# Substitutions in a minibinder against a Streptomyces recombinase family protein

Target, a recombinase family protein from Streptomyces: MIERPYDGCGKGLLGVRRSSRMKLVRTSPERQRADVLASAASTGGHIIGWADDWEVSGATDPTTRPKLGRWLRDERGPYDGLVAAAVDRLGRNVVDCLNTGYKMRDEGKLLLTHGHDGPWDLHDPVDENRFTMGATRGACQYRKRSAA

Starting binder, 69 residues: SNLTKEELFEQAKIKIAELKAKIAGMPDDDEGAMIMRVHIEVAEQAIRENQPELVLRQLRNAAKTLLAQ

Co-folded model of the target and the binder:
Amino acid sequence: MIERPYDGCGKGLLGVRRSSRMKLVRTSPERQRADVLASAASTGGHIIGWADDWEVSGATDPTTRPKLGRWLRDERGPYDGLVAAAVDRLGRNVVDCLNTGYKMRDEGKLLLTHGHDGPWDLHDPVDENRFTMGATRGACQYRKRSAA
Amino acid sequence: SNLTKEELFEQAKIKIAELKAKIAGMPDDDEGAMIMRVHIEVAEQAIRENQPELVLRQLRNAAKTLLAQ
């Protein structure tokens, strides 16, 4: 059973989903769920819970704490890693995504995304560059970044 | 090397301008130039988000890409 409680097997993964402001690449909650489950299964992992952060209108209330943040601060219980549909689902912006990735690296936790073969290895410069590209992926942020 | 955070960000902006000038001399579709642009954009965002260690890491990665040319 792919969705079951934490059991200490070393592959109890938190499913991470969030809405995107990029209209051209917006992925439905159902598609993100499918991608997360496929990625977890491909590595023999299981889903212990979900951190769903759905943004509306693209404005983020600065007083709202993201559900993923509660897990990252160890406020929710043990987990062995994160799995998301893509790197750009791991945070609100590229900095947030990178810091989430570095935190998993520093804690020795698994970091998975659909379409990447196996766990991300951010000690490897090649994988770090690919992760950085994934964190900036998104038609509006990457292609239309010219105003600054 | 006891730069304040503000001094670090000012040095980073100078380095960013230098890297952008080097990229302007490269073909628009050069793979190295494309990679450097991403690192520079992330460094600029990290400045806005007050993340000095990320700024330095991204600028080091951009410089490594340039030297690999």

The site is mostly helical, with one stretch spanning target N93 to R105 and another P125 to R145. It mixes hydrophobic residues such as V94, V95, L98 and M133 with polar ones such as N99, E128 and N129. The binder faces it with helices 2 and 3 and their connecting loop. All structures and binding effects here are computed predictions, not measurements.

## Round 1: A46L + Q58N

Problem: Binder A46 (helix 2) grazes target V95, and binder Q58 (helix 3) grazes target L98, Y102 and T132. Estimate whether A46L + Q58N improves, impairs or maintains binding.

Solution: It likely impairs binding severely, and no reliable binding mode emerges. Leucine may crowd the interface, but neither substitution is tested alone. The starting design stays.

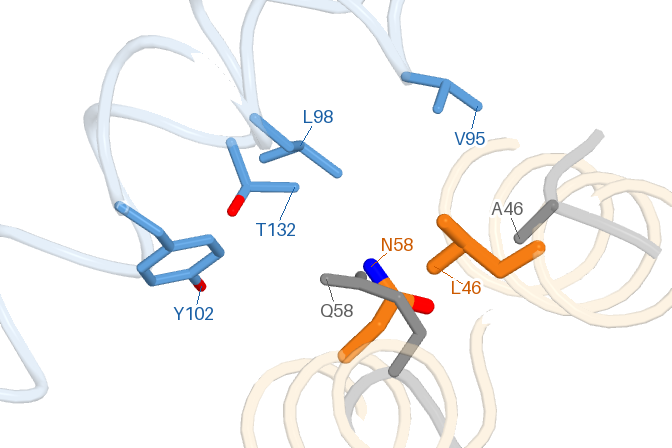
A46L + Q58N near target V95, L98, Y102 and T132, with old side chains gray, new ones orange and target residues blue. These views use one predicted model apiece and draw its polar contacts as dashes; some don't hold up in repeat predictions, and the text doesn't count them.

## Round 2: V38L + L54F

Problem: Binder V38 (helix 2) rests against target M133, T136 and Y142, and binder L54 (helix 3) against target V95 and L98. If I introduce V38L + L54F, does binding go down?

Solution: Yes, predicted binding drops sharply, and the binder cannot be placed reliably. Either larger side chain may overfill its space. Both are discarded.

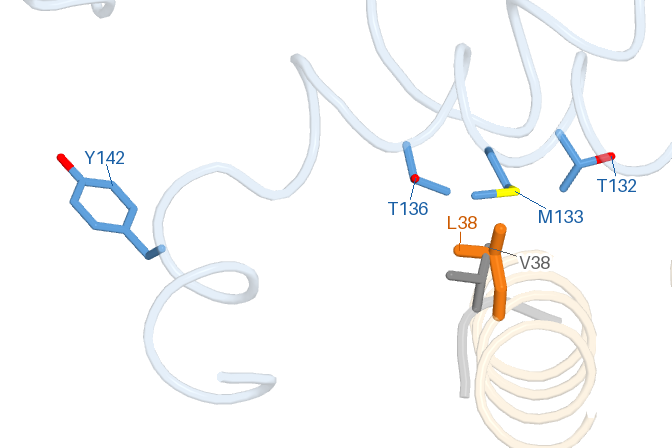
V38L beside target T132, M133, T136 and Y142.

## Round 3: A62G

Problem: Binder A62 (helix 3) has no consistent target contact. How does A62G alter recognition of the target?

Solution: Predicted recognition improves, and A62G is kept. Glycine has no consistent contact either, but binder N61 gains a hydrogen bond to target E128, while binder V38 loses target Y142. Removing the methyl group may let helix 3 settle differently.

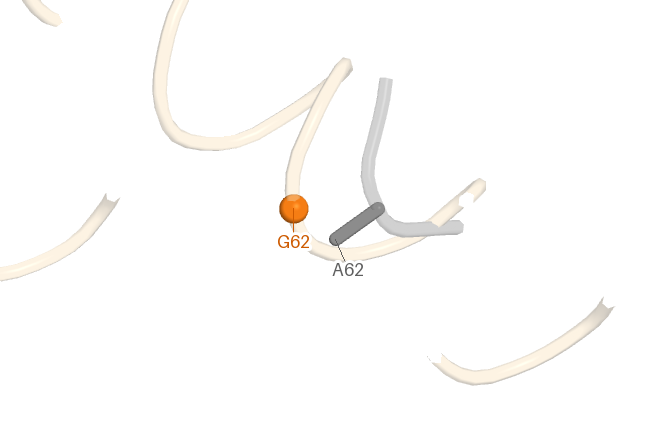
A62G, with no target residue near enough to draw.

## Round 4: V42A

Problem: Binder V42 (helix 2) sits against target V94. Say what V42A does to the interaction.

Solution: It is predicted to tighten the interaction and is carried forward. Alanine still meets target V94, and binder Q45 gains contact with target N93. A smaller side chain probably lets the helix seat more closely.

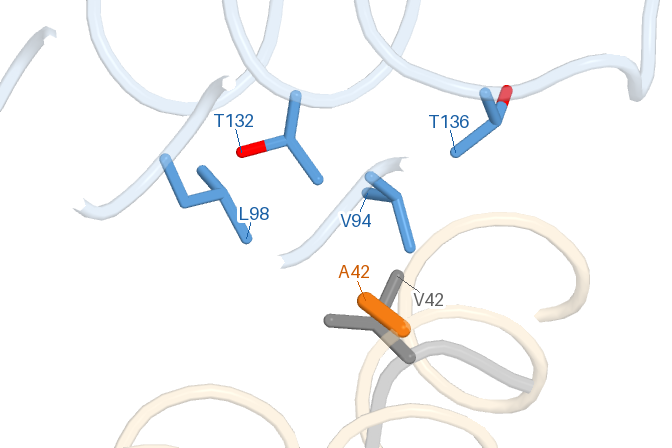
V42A among target V94, L98, T132 and T136.

## Round 5: I35L + Q58A + N61M

Problem: Binder I35 (helix 2) brushes target M133, binder Q58 brushes target L98, Y102 and T132, and binder N61 (helix 3) hydrogen-bonds to target E128. Estimate the effect of I35L + Q58A + N61M.

Solution: Binding likely improves, and all three are kept. L35 meets target N129 and M133, M61 lies against target P125 and E128, and A58 makes no lasting contact. Binder R57 loses its hydrogen bond to target Y102. Added packing may outweigh the lost hydrogen bonds, though no single substitution can be credited.

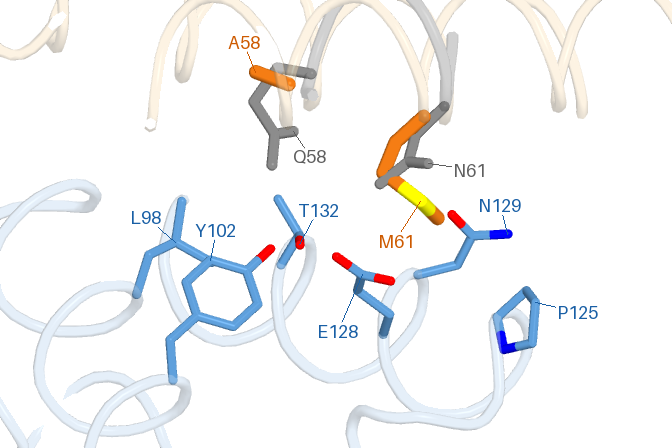
Q58A + N61M with target L98, Y102, P125, E128, N129 and T132.

## Round 6: L54E

Problem: Binder L54 now nestles against target V95, L98 and Y102. If I introduce L54E, does binding go down?

Solution: Yes, predicted binding falls steeply, with no dependable arrangement of the complex. Burying a carboxylate against this hydrophobic patch is probably costly. Leucine stays.

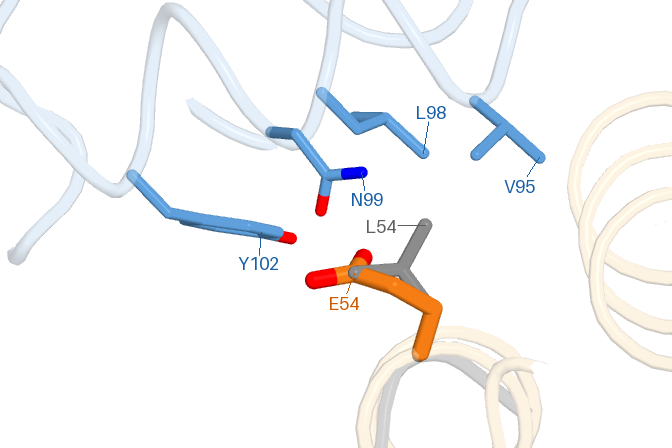
L54E laid onto the earlier pose, near target V95, L98, N99 and Y102.

## Round 7: A42L

Problem: In this comparison, binder A42 only lightly contacts target V94, V95, L98 and T132. How does A42L alter recognition?

Solution: Predicted recognition worsens, so alanine stays. Leucine presses against target V94, V95 and L98, but binder H39 loses its packing with target T132, and binder L54 with target L98 and Y102. Since alanine also beats valine, bulk here probably props the surfaces apart.

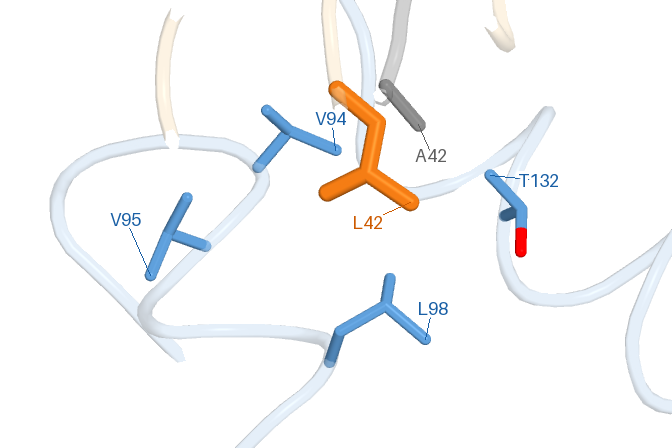
A42L among target V94, V95, L98 and T132.

## Round 8: L35I + R60Y

Problem: Binder L35 contacts target N129 and M133, while binder R60 (helix 3) has no regular partner on the target. Say what L35I + R60Y does to the interaction.

Solution: It tightens the modelled interaction, giving the best design so far. The restored isoleucine keeps only target N129, and Y60 finds no regular partner. The contacts do not explain the gain.

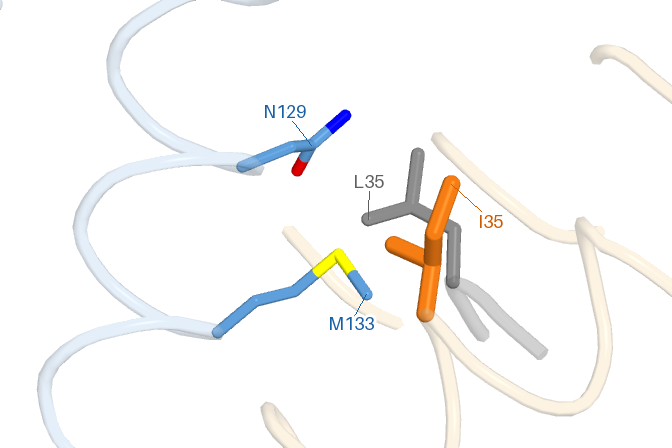
L35I beside target N129 and M133.

## Round 9: L54E

Problem: In the updated binder, L54 still covers target V95, L98 and Y102. Estimate whether L54E improves, impairs or maintains binding here.

Solution: It likely impairs binding severely again and is discarded. No trustworthy placement emerges, presumably because the charge faces the same nonpolar patch.

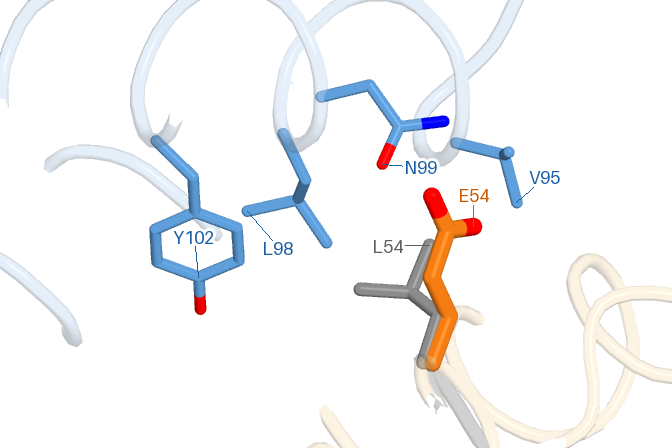
L54E overlaid on the earlier pose, with target V95, L98, N99 and Y102.

## Round 10: K64L

Problem: Binder K64 (helix 3) just reaches target P125. If I introduce K64L, does binding go down?

Solution: Yes, predicted binding drops greatly, so lysine stays. Leucine makes the same faint contact with target P125, which leaves the loss unexplained.

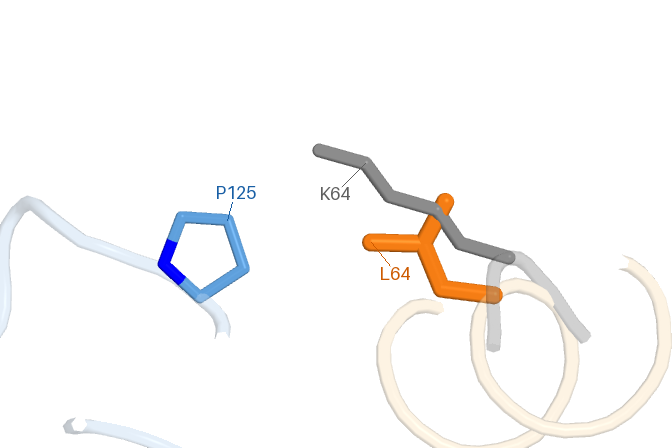
K64L beside target P125.

## Round 11: E49Q

Problem: Binder E49 (helix 2) hydrogen-bonds to target N93, leans on target V95 and lies near the similarly charged target D96. How does E49Q alter recognition?

Solution: Predicted recognition is essentially unchanged, and glutamate stays. Glutamine keeps both contacts and adds a hydrogen bond to target D96. Removing the charge brings no clear benefit, suggesting that the repulsion costs little.

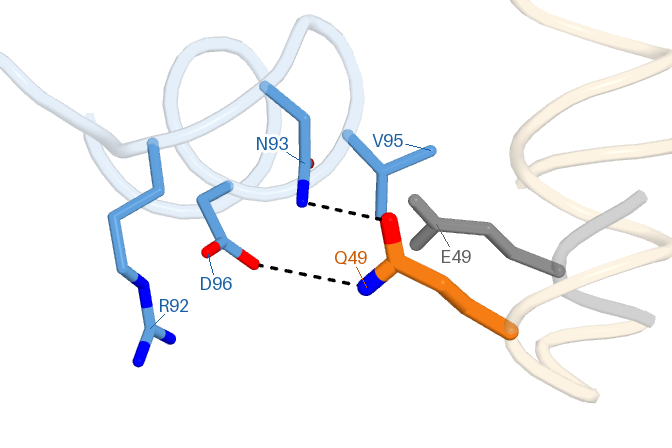
E49Q with target R92, N93, V95 and D96.

## Round 12: H39W + E41D

Problem: On helix 2, binder H39 hydrogen-bonds to target N129 and contacts T132. Binder E41 touches target T136 and forms a salt bridge with R143. Say what H39W + E41D does to the interaction.

Solution: It greatly loosens the modelled interaction and is discarded. The binder shifts, with W39 meeting target V94, T132 and T136, and D41 keeping only the salt bridge. Binder M34 and R37 reach target K144 and R143 respectively, but binder I35 loses target N129, and binder V38 loses target T132 and M133. Tryptophan's bulk may drive the shift, though its effect is not isolated.

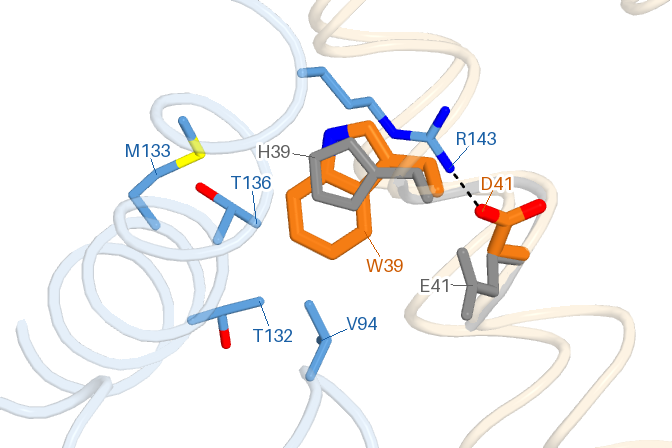
H39W + E41D, with the old binder laid onto the new pose, near target V94, T132, M133, T136 and R143.

## Round 13: K13E

Problem: Binder K13 (helix 1) makes no sustained target contact. Estimate the effect of K13E.

Solution: It likely maintains binding and is not adopted. Glutamate makes no sustained contact either, so the charge reversal is probably too remote to matter.

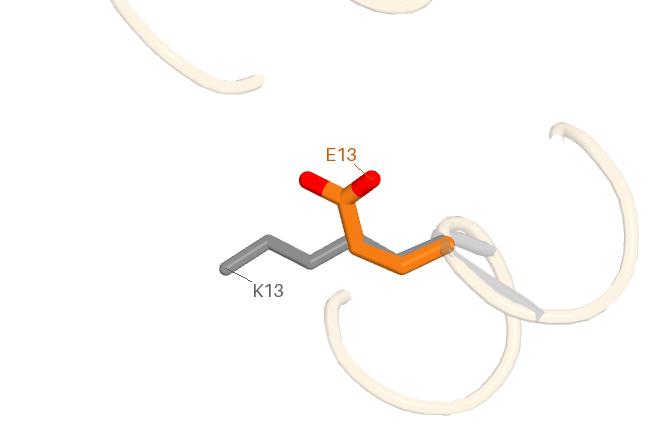
K13E, with the old binder laid onto the new pose and no target residue near enough to draw.

## Round 14: Q45I

Problem: Binder Q45 (helix 2) lies across target N93, V94 and V95. If I introduce Q45I, does binding go down?

Solution: Yes, it is predicted to drop, so glutamine stays. Isoleucine keeps both target valines but loses N93. A longer, polar-tipped side chain may better suit this border between nonpolar and polar surface.

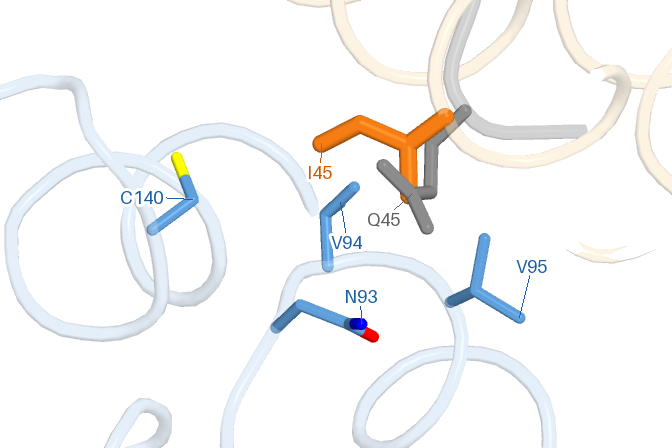
Q45I with target N93, V94, V95 and C140.

## Round 15: R57Y

Problem: Binder R57 (helix 3) rests on target Y102 and forms a salt bridge with target E128, close to the positive target R105. How does R57Y alter recognition?

Solution: Predicted recognition worsens greatly, with no convincing docked arrangement. Losing the salt bridge probably outweighs any relief from repulsion, and the rigid ring may fit poorly. Arginine stays.

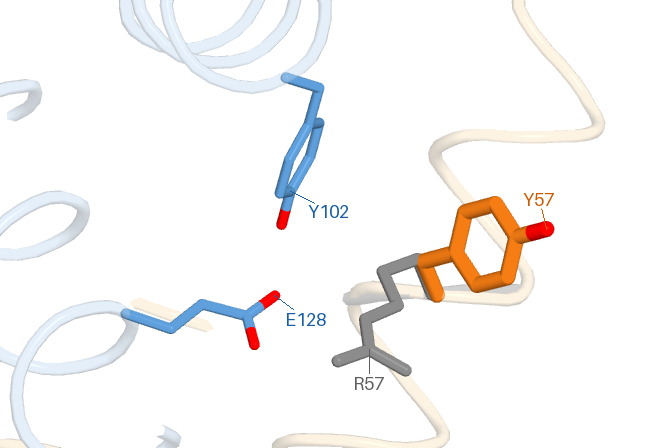
R57Y laid onto the earlier pose, beside target Y102 and E128.

## Round 16: V38W

Problem: Binder V38 fits against target T132, M133 and T136. Say what V38W does to the interaction.

Solution: It is predicted to loosen the interaction greatly. Tryptophan keeps only target M133, apparently being too large to settle beside the threonines. Valine stays.

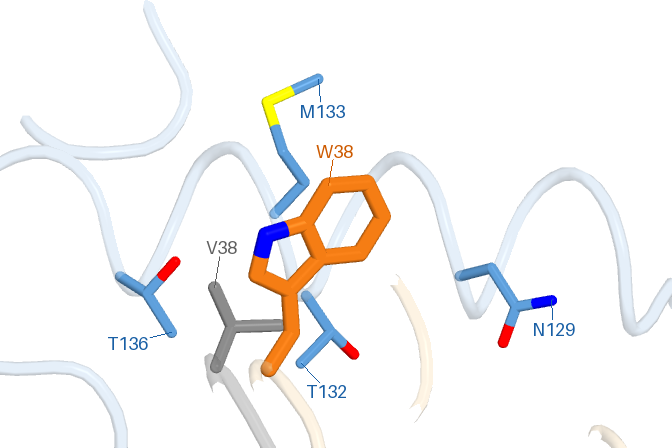
V38W among target N129, T132, M133 and T136.

## Round 17: E53R + L54E

Problem: Binder E53 (helix 3) has no persistent target contact, while its neighbour L54 covers target V95, L98 and Y102. Estimate the effect of E53R + L54E.

Solution: The pair likely impairs binding severely and is discarded. The binder's placement is uncertain, as with L54E alone, so an adjacent positive charge appears to offer no rescue.

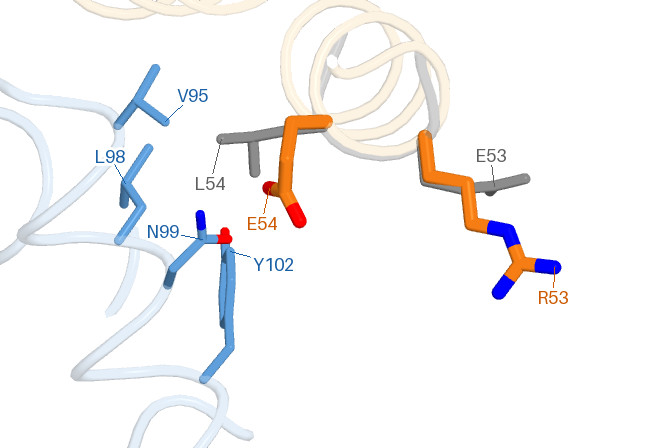
E53R + L54E laid onto the earlier pose, near target V95, L98, N99 and Y102.

## Round 18: K13E + M34Q + L54E

Problem: Binder K13 and M34 (helices 1 and 2) lack stable target contacts, while binder L54 meets target V95, L98 and Y102. If I introduce K13E + M34Q + L54E, does binding go down?

Solution: Yes, predicted binding drops sharply, and no reliable complex emerges. L54E is the probable cause, since it does this alone, whereas K13E alone is neutral. None is kept.

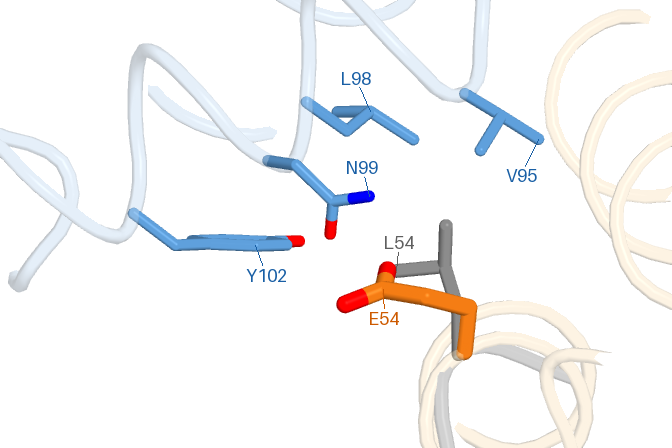
L54E superimposed on the earlier pose, with target V95, L98, N99 and Y102.

## The best design overall

The round 8 design carries V42A + Q58A + R60Y + N61M + A62G. It is predicted to bind far better than the start, with a confidently modelled interface.

Final binder: SNLTKEELFEQAKIKIAELKAKIAGMPDDDEGAMIMRVHIEAAEQAIRENQPELVLRALYMGAKTLLAQ

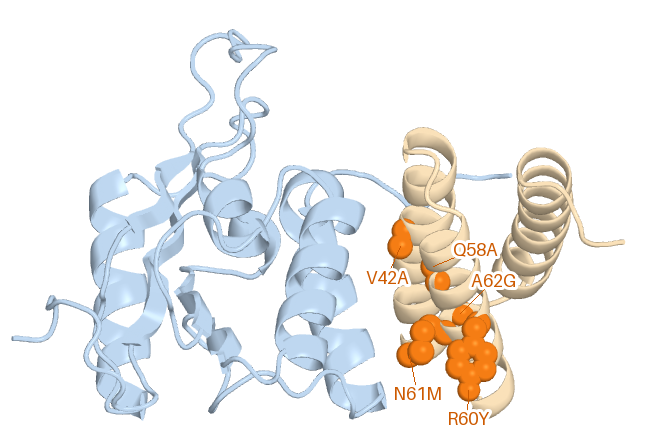
The final complex, with the target pale blue, the binder pale orange and side chains that differ from the start as orange spheres.

## What this target wants from a binder

On binder helix 3, the predictions favor leucine at 54 against target V95, L98 and Y102, and arginine at 57 to pair with target E128. Glycine at 62 seems to help indirectly. Binder A58, Y60 and M61 arrive in favorable combinations, so their individual value is unknown.

On helix 2, they favor compact nonpolar side chains: valine at 38 against target T132, M133 and T136, and alanine at 42 against target V94. Polar residues complete the interface. Binder H39 bonds to target N129, binder E41 pairs with target R143, and binder Q45 and E49 meet target N93, with glutamine serving about equally at 49. Binder Q51, in the loop, bonds to target N99.

The predictions argue against negative charge at binder position 54, extra bulk at 38 or 42, and Q45I, R57Y or K64L. They also disfavor the pairs A46L + Q58N, V38L + L54F and H39W + E41D.